The binder covers a mostly helical face of its target, a tetracycline repressor (TetR) C-terminal domain-containing protein from Pseudonocardiaceae. Tyrosines, arginines and glutamates line this surface, and at one edge a helix ends in a phenylalanine and runs into a glycine-proline loop. The binder is a nanobody, numbered sequentially along its chain rather than by an antibody scheme. Every structure here is a model, and every effect on binding is a computed judgment of that model's interface, not a measurement.

Target sequence: MKPGSDPVSPELREGIALLAAYLLSSGRRLLEETPGYALYRLLEGARRALELLETAGEATPDLVAVRSQLDGVVFGPPADRDFATLLDNLCAGLVTALTQPDTAAEPAP

Starting nanobody: QVQLVESGGGLVQAGGSLRLSCAASGFTSPPFKPAWYRQAPGKEREWVAAILWDGGDTKYADSVKGRFTISRDNAKNTVYLQMNSLKPEDTAVYYCYVLSNGDYWGQGTQVTVSA

Folding the sequences together gives this model.
Amino acid sequence: MKPGSDPVSPELREGIALLAAYLLSSGRRLLEETPGYALYRLLEGARRALELLETAGEATPDLVAVRSQLDGVVFGPPADRDFATLLDNLCAGLVTALTQPDTAAEPAP
Amino acid sequence: QVQLVESGGGLVQAGGSLRLSCAASGFTSPPFKPAWYRQAPGKEREWVAAILWDGGDTKYADSVKGRFTISRDNAKNTVYLQMNSLKPEDTAVYYCYVLSNGDYWGQGTQVTVSA
Repeated sequence: MKPGSDPVSPELREGIALLAAYLLSSGRRLLEETPGYALYRLLEGARRALELLETAGEATPDLVAVRSQLDGVVFGPPADRDFATLLDNLCAGLVTALTQPDTAAEPAP
Repeated sequence: QVQLVESGGGLVQAGGSLRLSCAASGFTSPPFKPAWYRQAPGKEREWVAAILWDGGDTKYADSVKGRFTISRDNAKNTVYLQMNSLKPEDTAVYYCYVLSNGDYWGQGTQVTVSA
């Protein structure tokens, strides 16, 4: 018998596998679709990744804010929008969230 | 030549149910994100529900969670909004929206919920 257990919950493991399936199927469809559609598939992929972190209890408030912005783009009303600026702002927000010092972080010895 | 044909609106008493339909045609690829929006008199248009065409993930406005269900029938290229436990504040014009290679709106269907 194999000893031990996985540290990742069954729910998180399934969520990551479903995200991979979504990305592979999206890539396959892009070979046959016009260019404007690809943007929303990628935005939804990013949204799902951040949602998995939230479900796992691992998302910081800054990451939740980026996911909330993605909800607005993916599910919300269509708007006349500059997608280049939108993507630049989303990327900057994500980089900031990932590189800010955690006020609760303990330095490693 | 994208066309969205809405149906199913009407007058209903509070606590009742209606099912809206939005039949879509003329798309060259599957829609990405069908959705329903509504606009009450004197208010801004607000998002109600959306469904991703692939995978069927759904999201709802807080005001309708547990009462409304969005669904799709890919064979008919049709999106539905099942509205249960209707309240007078649900009174609005309901608009079908589809994202594909462009933004497409239906003309709207009136839903009126009497007290």

At the outset, Phe32 in the binder's CDR1 lies among the target's Tyr37, Tyr40, Arg41 and Glu44. The binder's Lys33, Trp47 and its own Tyr37 hydrogen-bond to the target backbone from Val74 to Gly76. CDR2 faces a cluster of charges, and CDR3 reaches from the target's Thr34 to Pro78. Each candidate is built on, and compared with, the best design so far, which I call the template.

Swap in P30R and the binder ends up weaker in the prediction. Pro30, in CDR1, makes a backbone hydrogen bond to the target's Tyr37, whereas the arginine candidate cannot be docked reliably. The target's Arg29 is nearby, so repulsion between positive charges is a plausible cause.

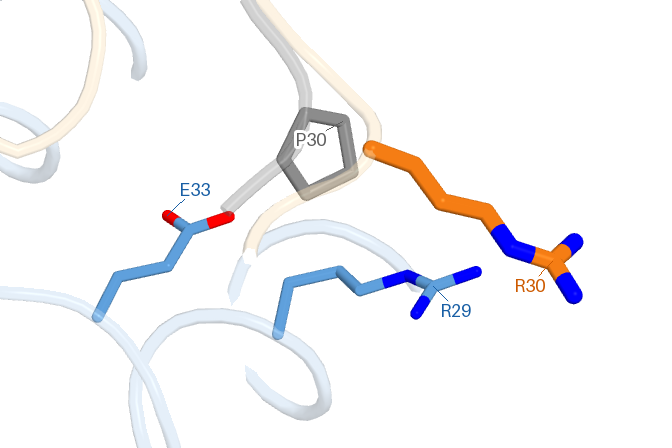
P30R near the target's Arg29 and Glu33, with the old side chain in gray, the new one in orange and target residues in blue. Each close-up shows one of several predicted models, with close polar atoms joined by dashes; a bond that most other predictions lack is treated as absent in the text.

Binding-wise, the Y97T candidate is predicted to be impaired. Tyr97, at the base of CDR3, rests against the target's Pro78, a common pairing for an aromatic ring. Threonine is probably too short to reproduce it, though the new complex is too uncertain to inspect.

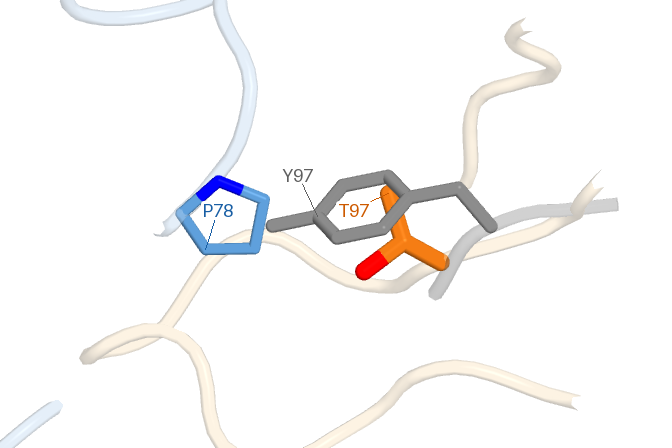
Y97T beside the target's Pro78.

S29D may well bind less tightly than the template, going by the model. Ser29 in CDR1 has no consistent partner on the target, and the aspartate version finds no dependable binding position, so the contacts do not explain the loss.

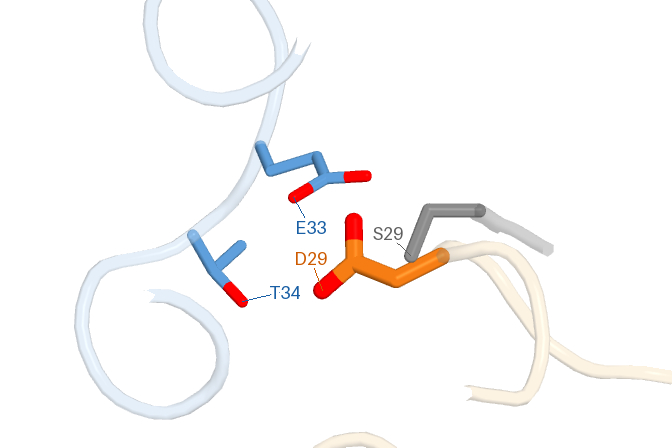
S29D, laid onto the earlier design's pose, with the target's Glu33 and Thr34.

For D54F/K59R, both in CDR2, predicted binding improves. Asp54 gives up salt bridges to the target's Arg29 and Arg41, and Phe54 instead settles against the target's Tyr22. Arg59 keeps the lysine's contact with the target's Phe75, still close to the like charges of Arg47 and Arg67, and adds a salt bridge to Asp71.

Elsewhere, the binder's Phe32 gains the target's Val74 and its Trp47 gains Gly76 and Pro77. Its Asp57 loses a salt bridge to Arg48, and its Asp103 and Trp105 leave Pro78. Burying a ring may be worth more than exposed ion pairs, but this candidate cannot separate the two replacements. Both go into the template.

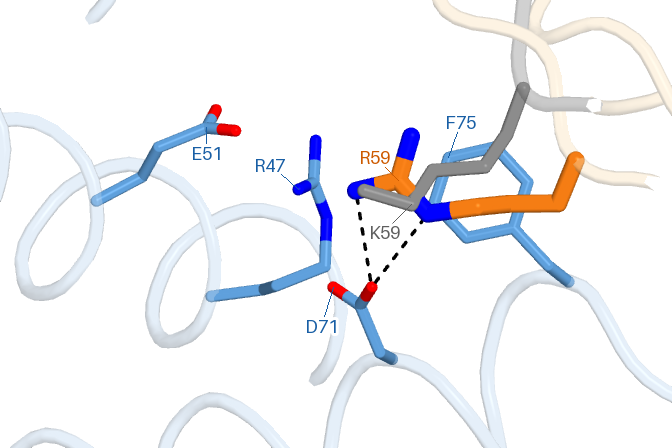
K59R among the target's Arg47, Glu51, Asp71 and Phe75.

R59E/S100K on the target: a large predicted impairment. Arg59 pairs with the target's Asp71, Ser100 in CDR3 only grazes the target's Tyr37, and with both replaced the model has no firm placement for the binder. Glutamate could be repelled by Asp71, or lysine could crowd CDR3; either might be responsible.

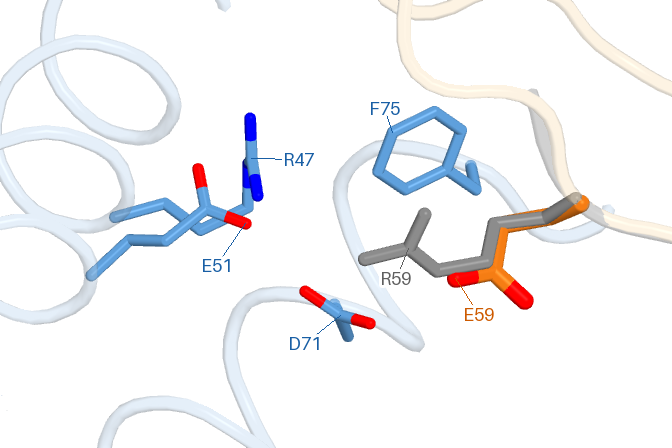
R59E, laid onto the earlier design's pose, with the target's Arg47, Glu51, Asp71 and Phe75.

With N101S, the modelled binder ends up much weaker. Asn101 in CDR3 touches the target's Glu33 and Tyr37 and hydrogen-bonds to the backbone of Thr34. The serine candidate yields no trustworthy complex. Serine is polar too, so I suspect the length and geometry of the amide matter here.

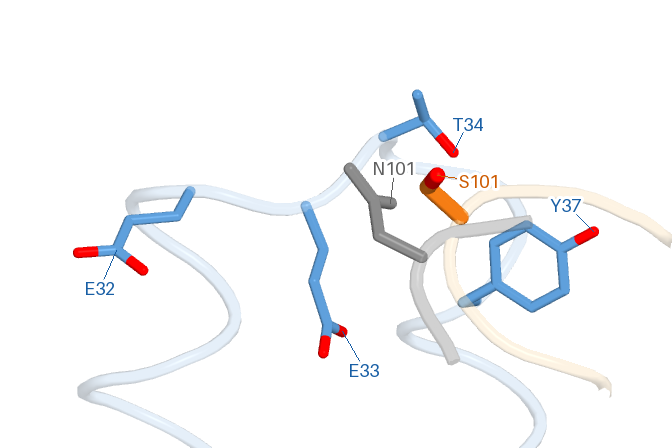
N101S beside the target's Glu32, Glu33, Thr34 and Tyr37.

The P34K candidate is greatly improved in computed binding. Neither proline nor lysine at this CDR1 position makes a lasting contact with the target. The binder's Phe54 picks up the target's Ala21, while its Lys33 loses side contact with Phe75 and its Asn101 with Tyr37, which hardly accounts for the gain. Removing proline frees a backbone torsion and restores an amide hydrogen, so the effect may work through the binder's own conformation. Lys34 joins the template.

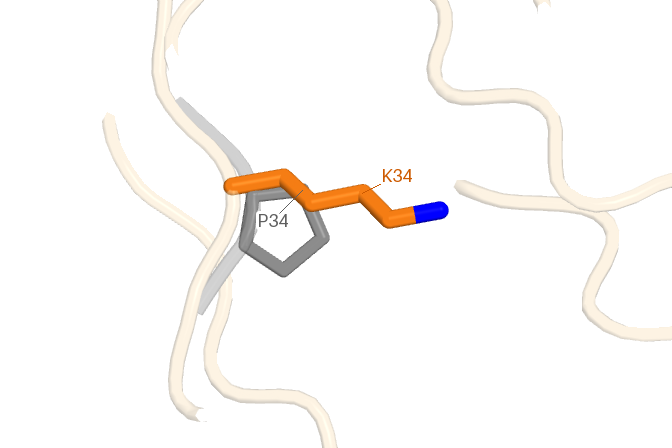
P34K, with no target residue close enough to be drawn.

Taken alone, Y97W is expected to bind far less tightly than the template. Tyr97 now just brushes the target's Arg81, and tryptophan reaches Pro78, while the binder's Asn101 regains the target's Tyr37. However, the binder's Lys33 loses a hydrogen bond to the Phe75 backbone, and its Asp103 loses a salt bridge to Arg81. The larger ring seems to disturb its neighbours. Since threonine also fared worse, tyrosine may simply be the size that fits.

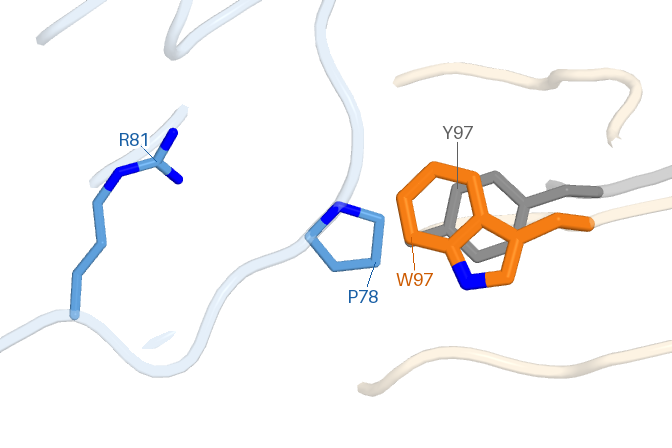
Y97W near the target's Pro78 and Arg81.

For R59F/L99V, modelled binding deteriorates sharply. In the template, Arg59 bridges to the target's Glu51 and Asp71, and Leu99 in CDR3 nestles against the target's Tyr37 and Tyr40. The candidate's docking is too doubtful to read. Valine may fall short of the tyrosines, or a rigid ring may sit badly at 59, but the blame cannot be assigned.

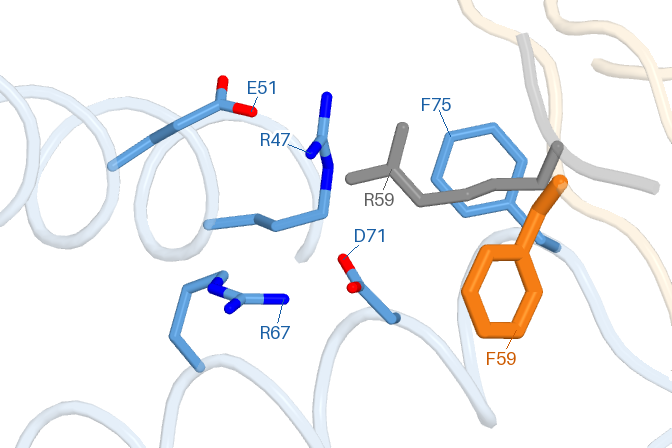
R59F with the target's Arg47, Glu51, Arg67, Asp71 and Phe75.

G102L comes out as a predicted impairment. Gly102 in CDR3 skims the target's Tyr37, and leucine finds no regular partner at all. Glycine can adopt backbone angles that other residues resist, so this loop may rely on it for shape.

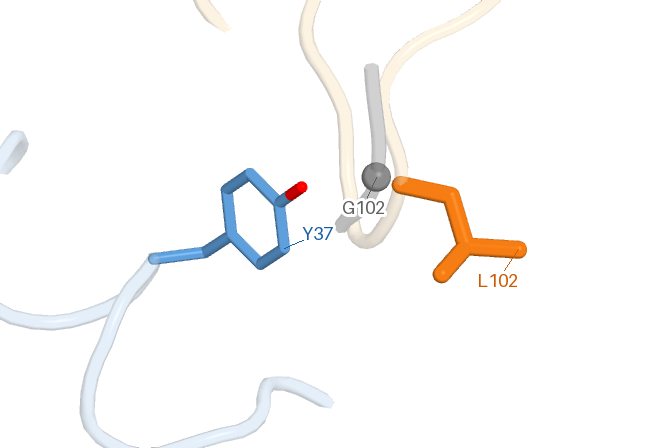
G102L near the target's Tyr37.

Put in N101Y/D103F and the prediction is a far weaker binder. Asn101 hydrogen-bonds to the target's Thr34, including its backbone, while Asp103 hydrogen-bonds to the target's Tyr37 and pairs with Arg81. With aromatics at both CDR3 positions, no convincing complex emerges. Losing these polar links is a likely reason, though the share of each replacement is unknown.

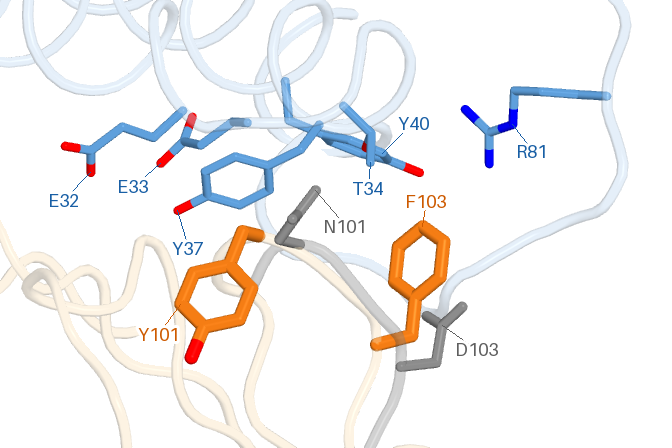
N101Y/D103F with the target's Glu32, Glu33, Thr34, Tyr37, Tyr40 and Arg81.

With R59L, predicted binding is essentially unchanged. Leucine keeps the contact with the target's Phe75 and forfeits the salt bridges to Glu51 and Asp71, but it also removes a positive charge from beside Arg47 and Arg67. Those effects may roughly cancel. Lost salt bridges alone are therefore a poor explanation for the earlier paired replacements involving 59. The template keeps arginine.

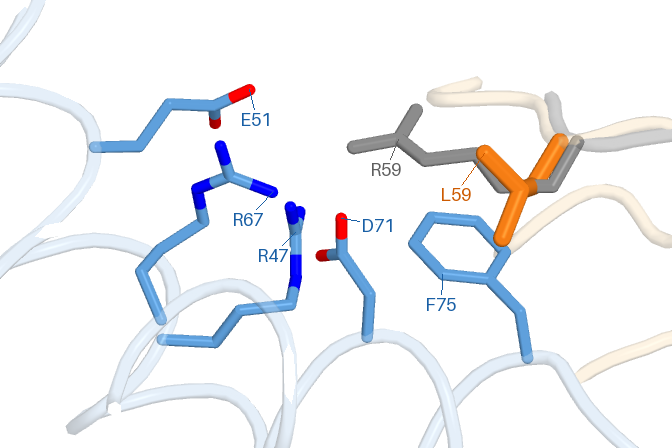
R59L with the target's Arg47, Glu51, Arg67, Asp71 and Phe75.

By the model, D103E may well bind less tightly than the template. Aspartate engages the target's Tyr37 and Arg81, whereas glutamate loses both and leans on Pro78, leaving the binder's Asn101 to touch Tyr37. The charge is the same, so the extra methylene presumably carries the carboxylate out of position.

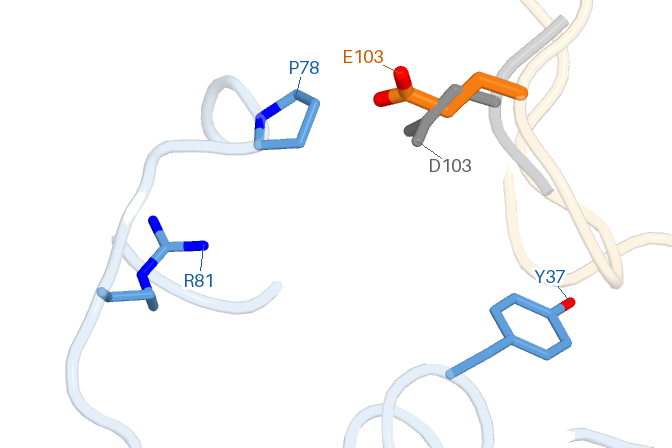
D103E among the target's Tyr37, Pro78 and Arg81.

For R59K, computed binding stays about the same. Lysine holds on to the target's Asp71 and Phe75, drops the bridge to Glu51 and is no longer close to Arg47. Arg59 stays in the template. Because this reversal costs nothing evident, Phe54 looks the likelier source of the D54F/K59R gain, although the background has since changed.

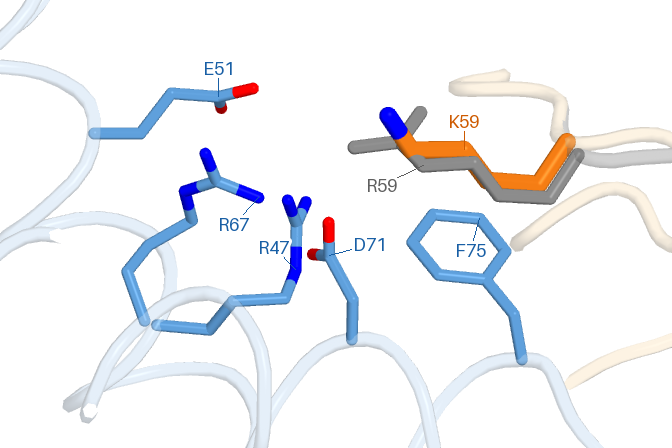
R59K with the target's Arg47, Glu51, Arg67, Asp71 and Phe75.

P30D on the target: a predicted improvement. Pro30 by now lies against the target's Arg29 and makes a backbone hydrogen bond to Arg41. Aspartate preserves that bond and turns the Arg29 contact into a salt bridge. The binder's Trp53 also gains the target's Tyr22 and Ser25, and its Lys33 trades a hydrogen bond to the Phe75 backbone for contact with that residue's surface. With arginine having fared worse here, charge complementarity is a reasonable reading. Asp30 is carried forward.

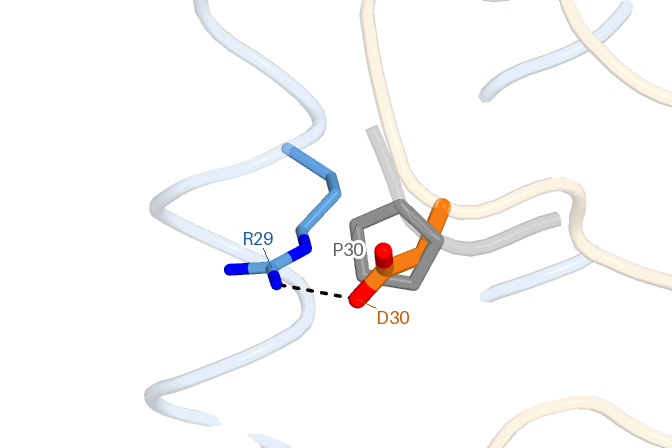
P30D next to the target's Arg29.

The G102W candidate is impaired in modelled binding. For all its size, tryptophan makes only the same glancing contact with the target's Tyr37 as glycine, and the sole gain is the binder's Asn101 pressing against Thr34. The contacts give no clear cause, but as with leucine, the loop may prefer glycine.

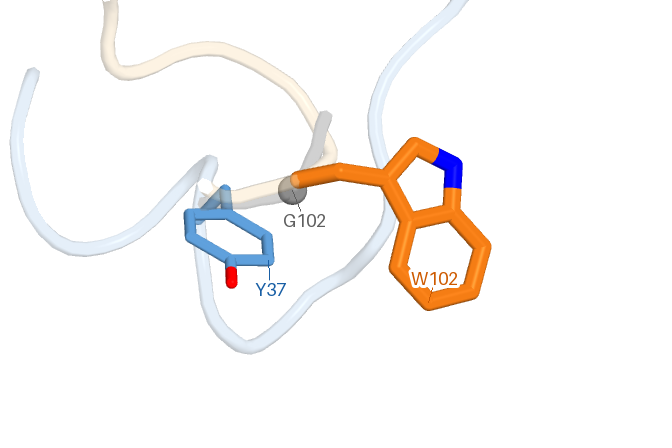
G102W near the target's Tyr37.

F32Y is expected to bind much less tightly than the template. Tyrosine has the same neighbours as phenylalanine: the target's Tyr40, Arg41, Glu44 and Val74. Yet the binder's Lys33 comes away from Phe75, and its Trp53 from Tyr22 and Ser25. I infer a snug site, where the added hydroxyl is costly to bury or nudges the binder out of place.

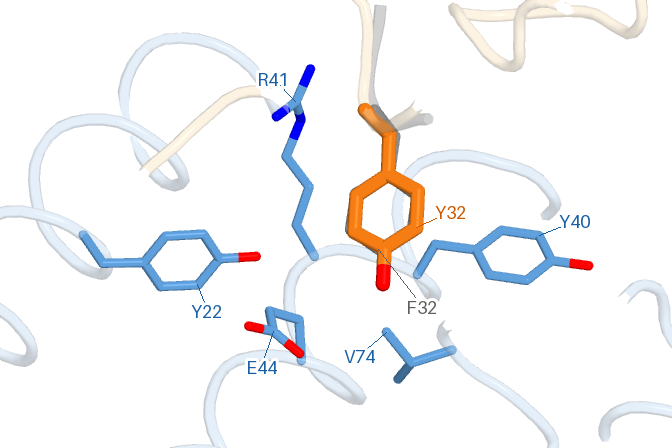
F32Y with the target's Tyr22, Tyr40, Arg41, Glu44 and Val74.

For F32I/G102Y, predicted binding deteriorates steeply. Ile32 retains the target's Tyr40 and Arg41 and adds Tyr37, but no longer reaches Glu44 or Val74. Tyr102, like glycine, scarcely meets the target's Tyr37, and the binder's Trp53 loses Tyr22, Ser25 and Ser26. Isoleucine may fill the site poorly, but other replacements of Gly102 were unfavorable by themselves, so both could contribute.

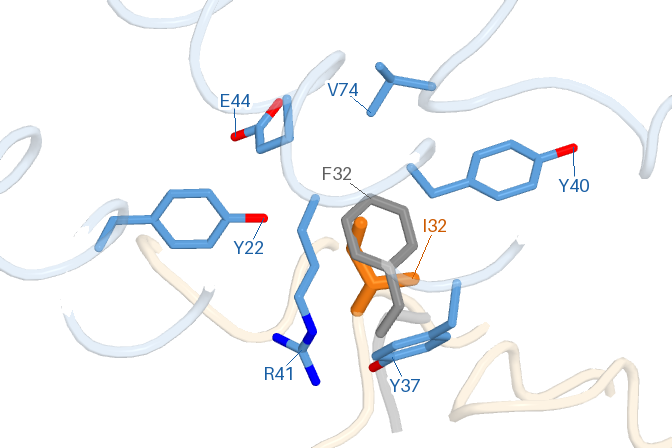
F32I with the target's Tyr22, Tyr37, Tyr40, Arg41, Glu44 and Val74.

The best design overall carries P30D/P34K/D54F/K59R. It is predicted to bind far better than the starting nanobody, and its interface is modelled with confidence.

Final nanobody: QVQLVESGGGLVQAGGSLRLSCAASGFTSDPFKKAWYRQAPGKEREWVAAILWFGGDTRYADSVKGRFTISRDNAKNTVYLQMNSLKPEDTAVYYCYVLSNGDYWGQGTQVTVSA

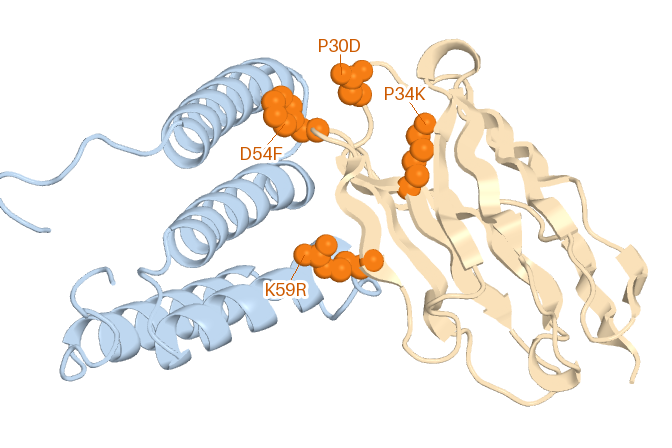
The whole final complex, with the target in pale blue, the binder in pale orange and the side chains that differ from the start as orange spheres.

For this target, the predictions favor close-fitting nonpolar side chains with precisely placed polar ones around them. The binder's position 32 does best with phenylalanine, set among the target's Tyr40, Arg41, Glu44 and Val74. The binder's Trp53 and Phe54 cover the helix bearing Tyr22, and its Leu99 meets the target's Tyr37 and Tyr40. Its Lys33 and Trp47 hold the backbone around Phe75, although neither was varied, and nor was Trp53.

At the edges, the models prefer aspartate at binder position 30 for the target's Arg29, asparagine at 101 for Thr34, and aspartate at 103 for Tyr37 and Arg81. Position 59 accepts arginine, lysine or leucine, all of which touch the target's Phe75. Binder positions with little or no target contact count as well: lysine is favored over proline at 34, along with tyrosine at 97 and glycine at 102. The predictions argue against arginine at 30, aspartate at 29 and bulk at 102, and against assuming that a conservative replacement is safe at 32, 97, 101 or 103.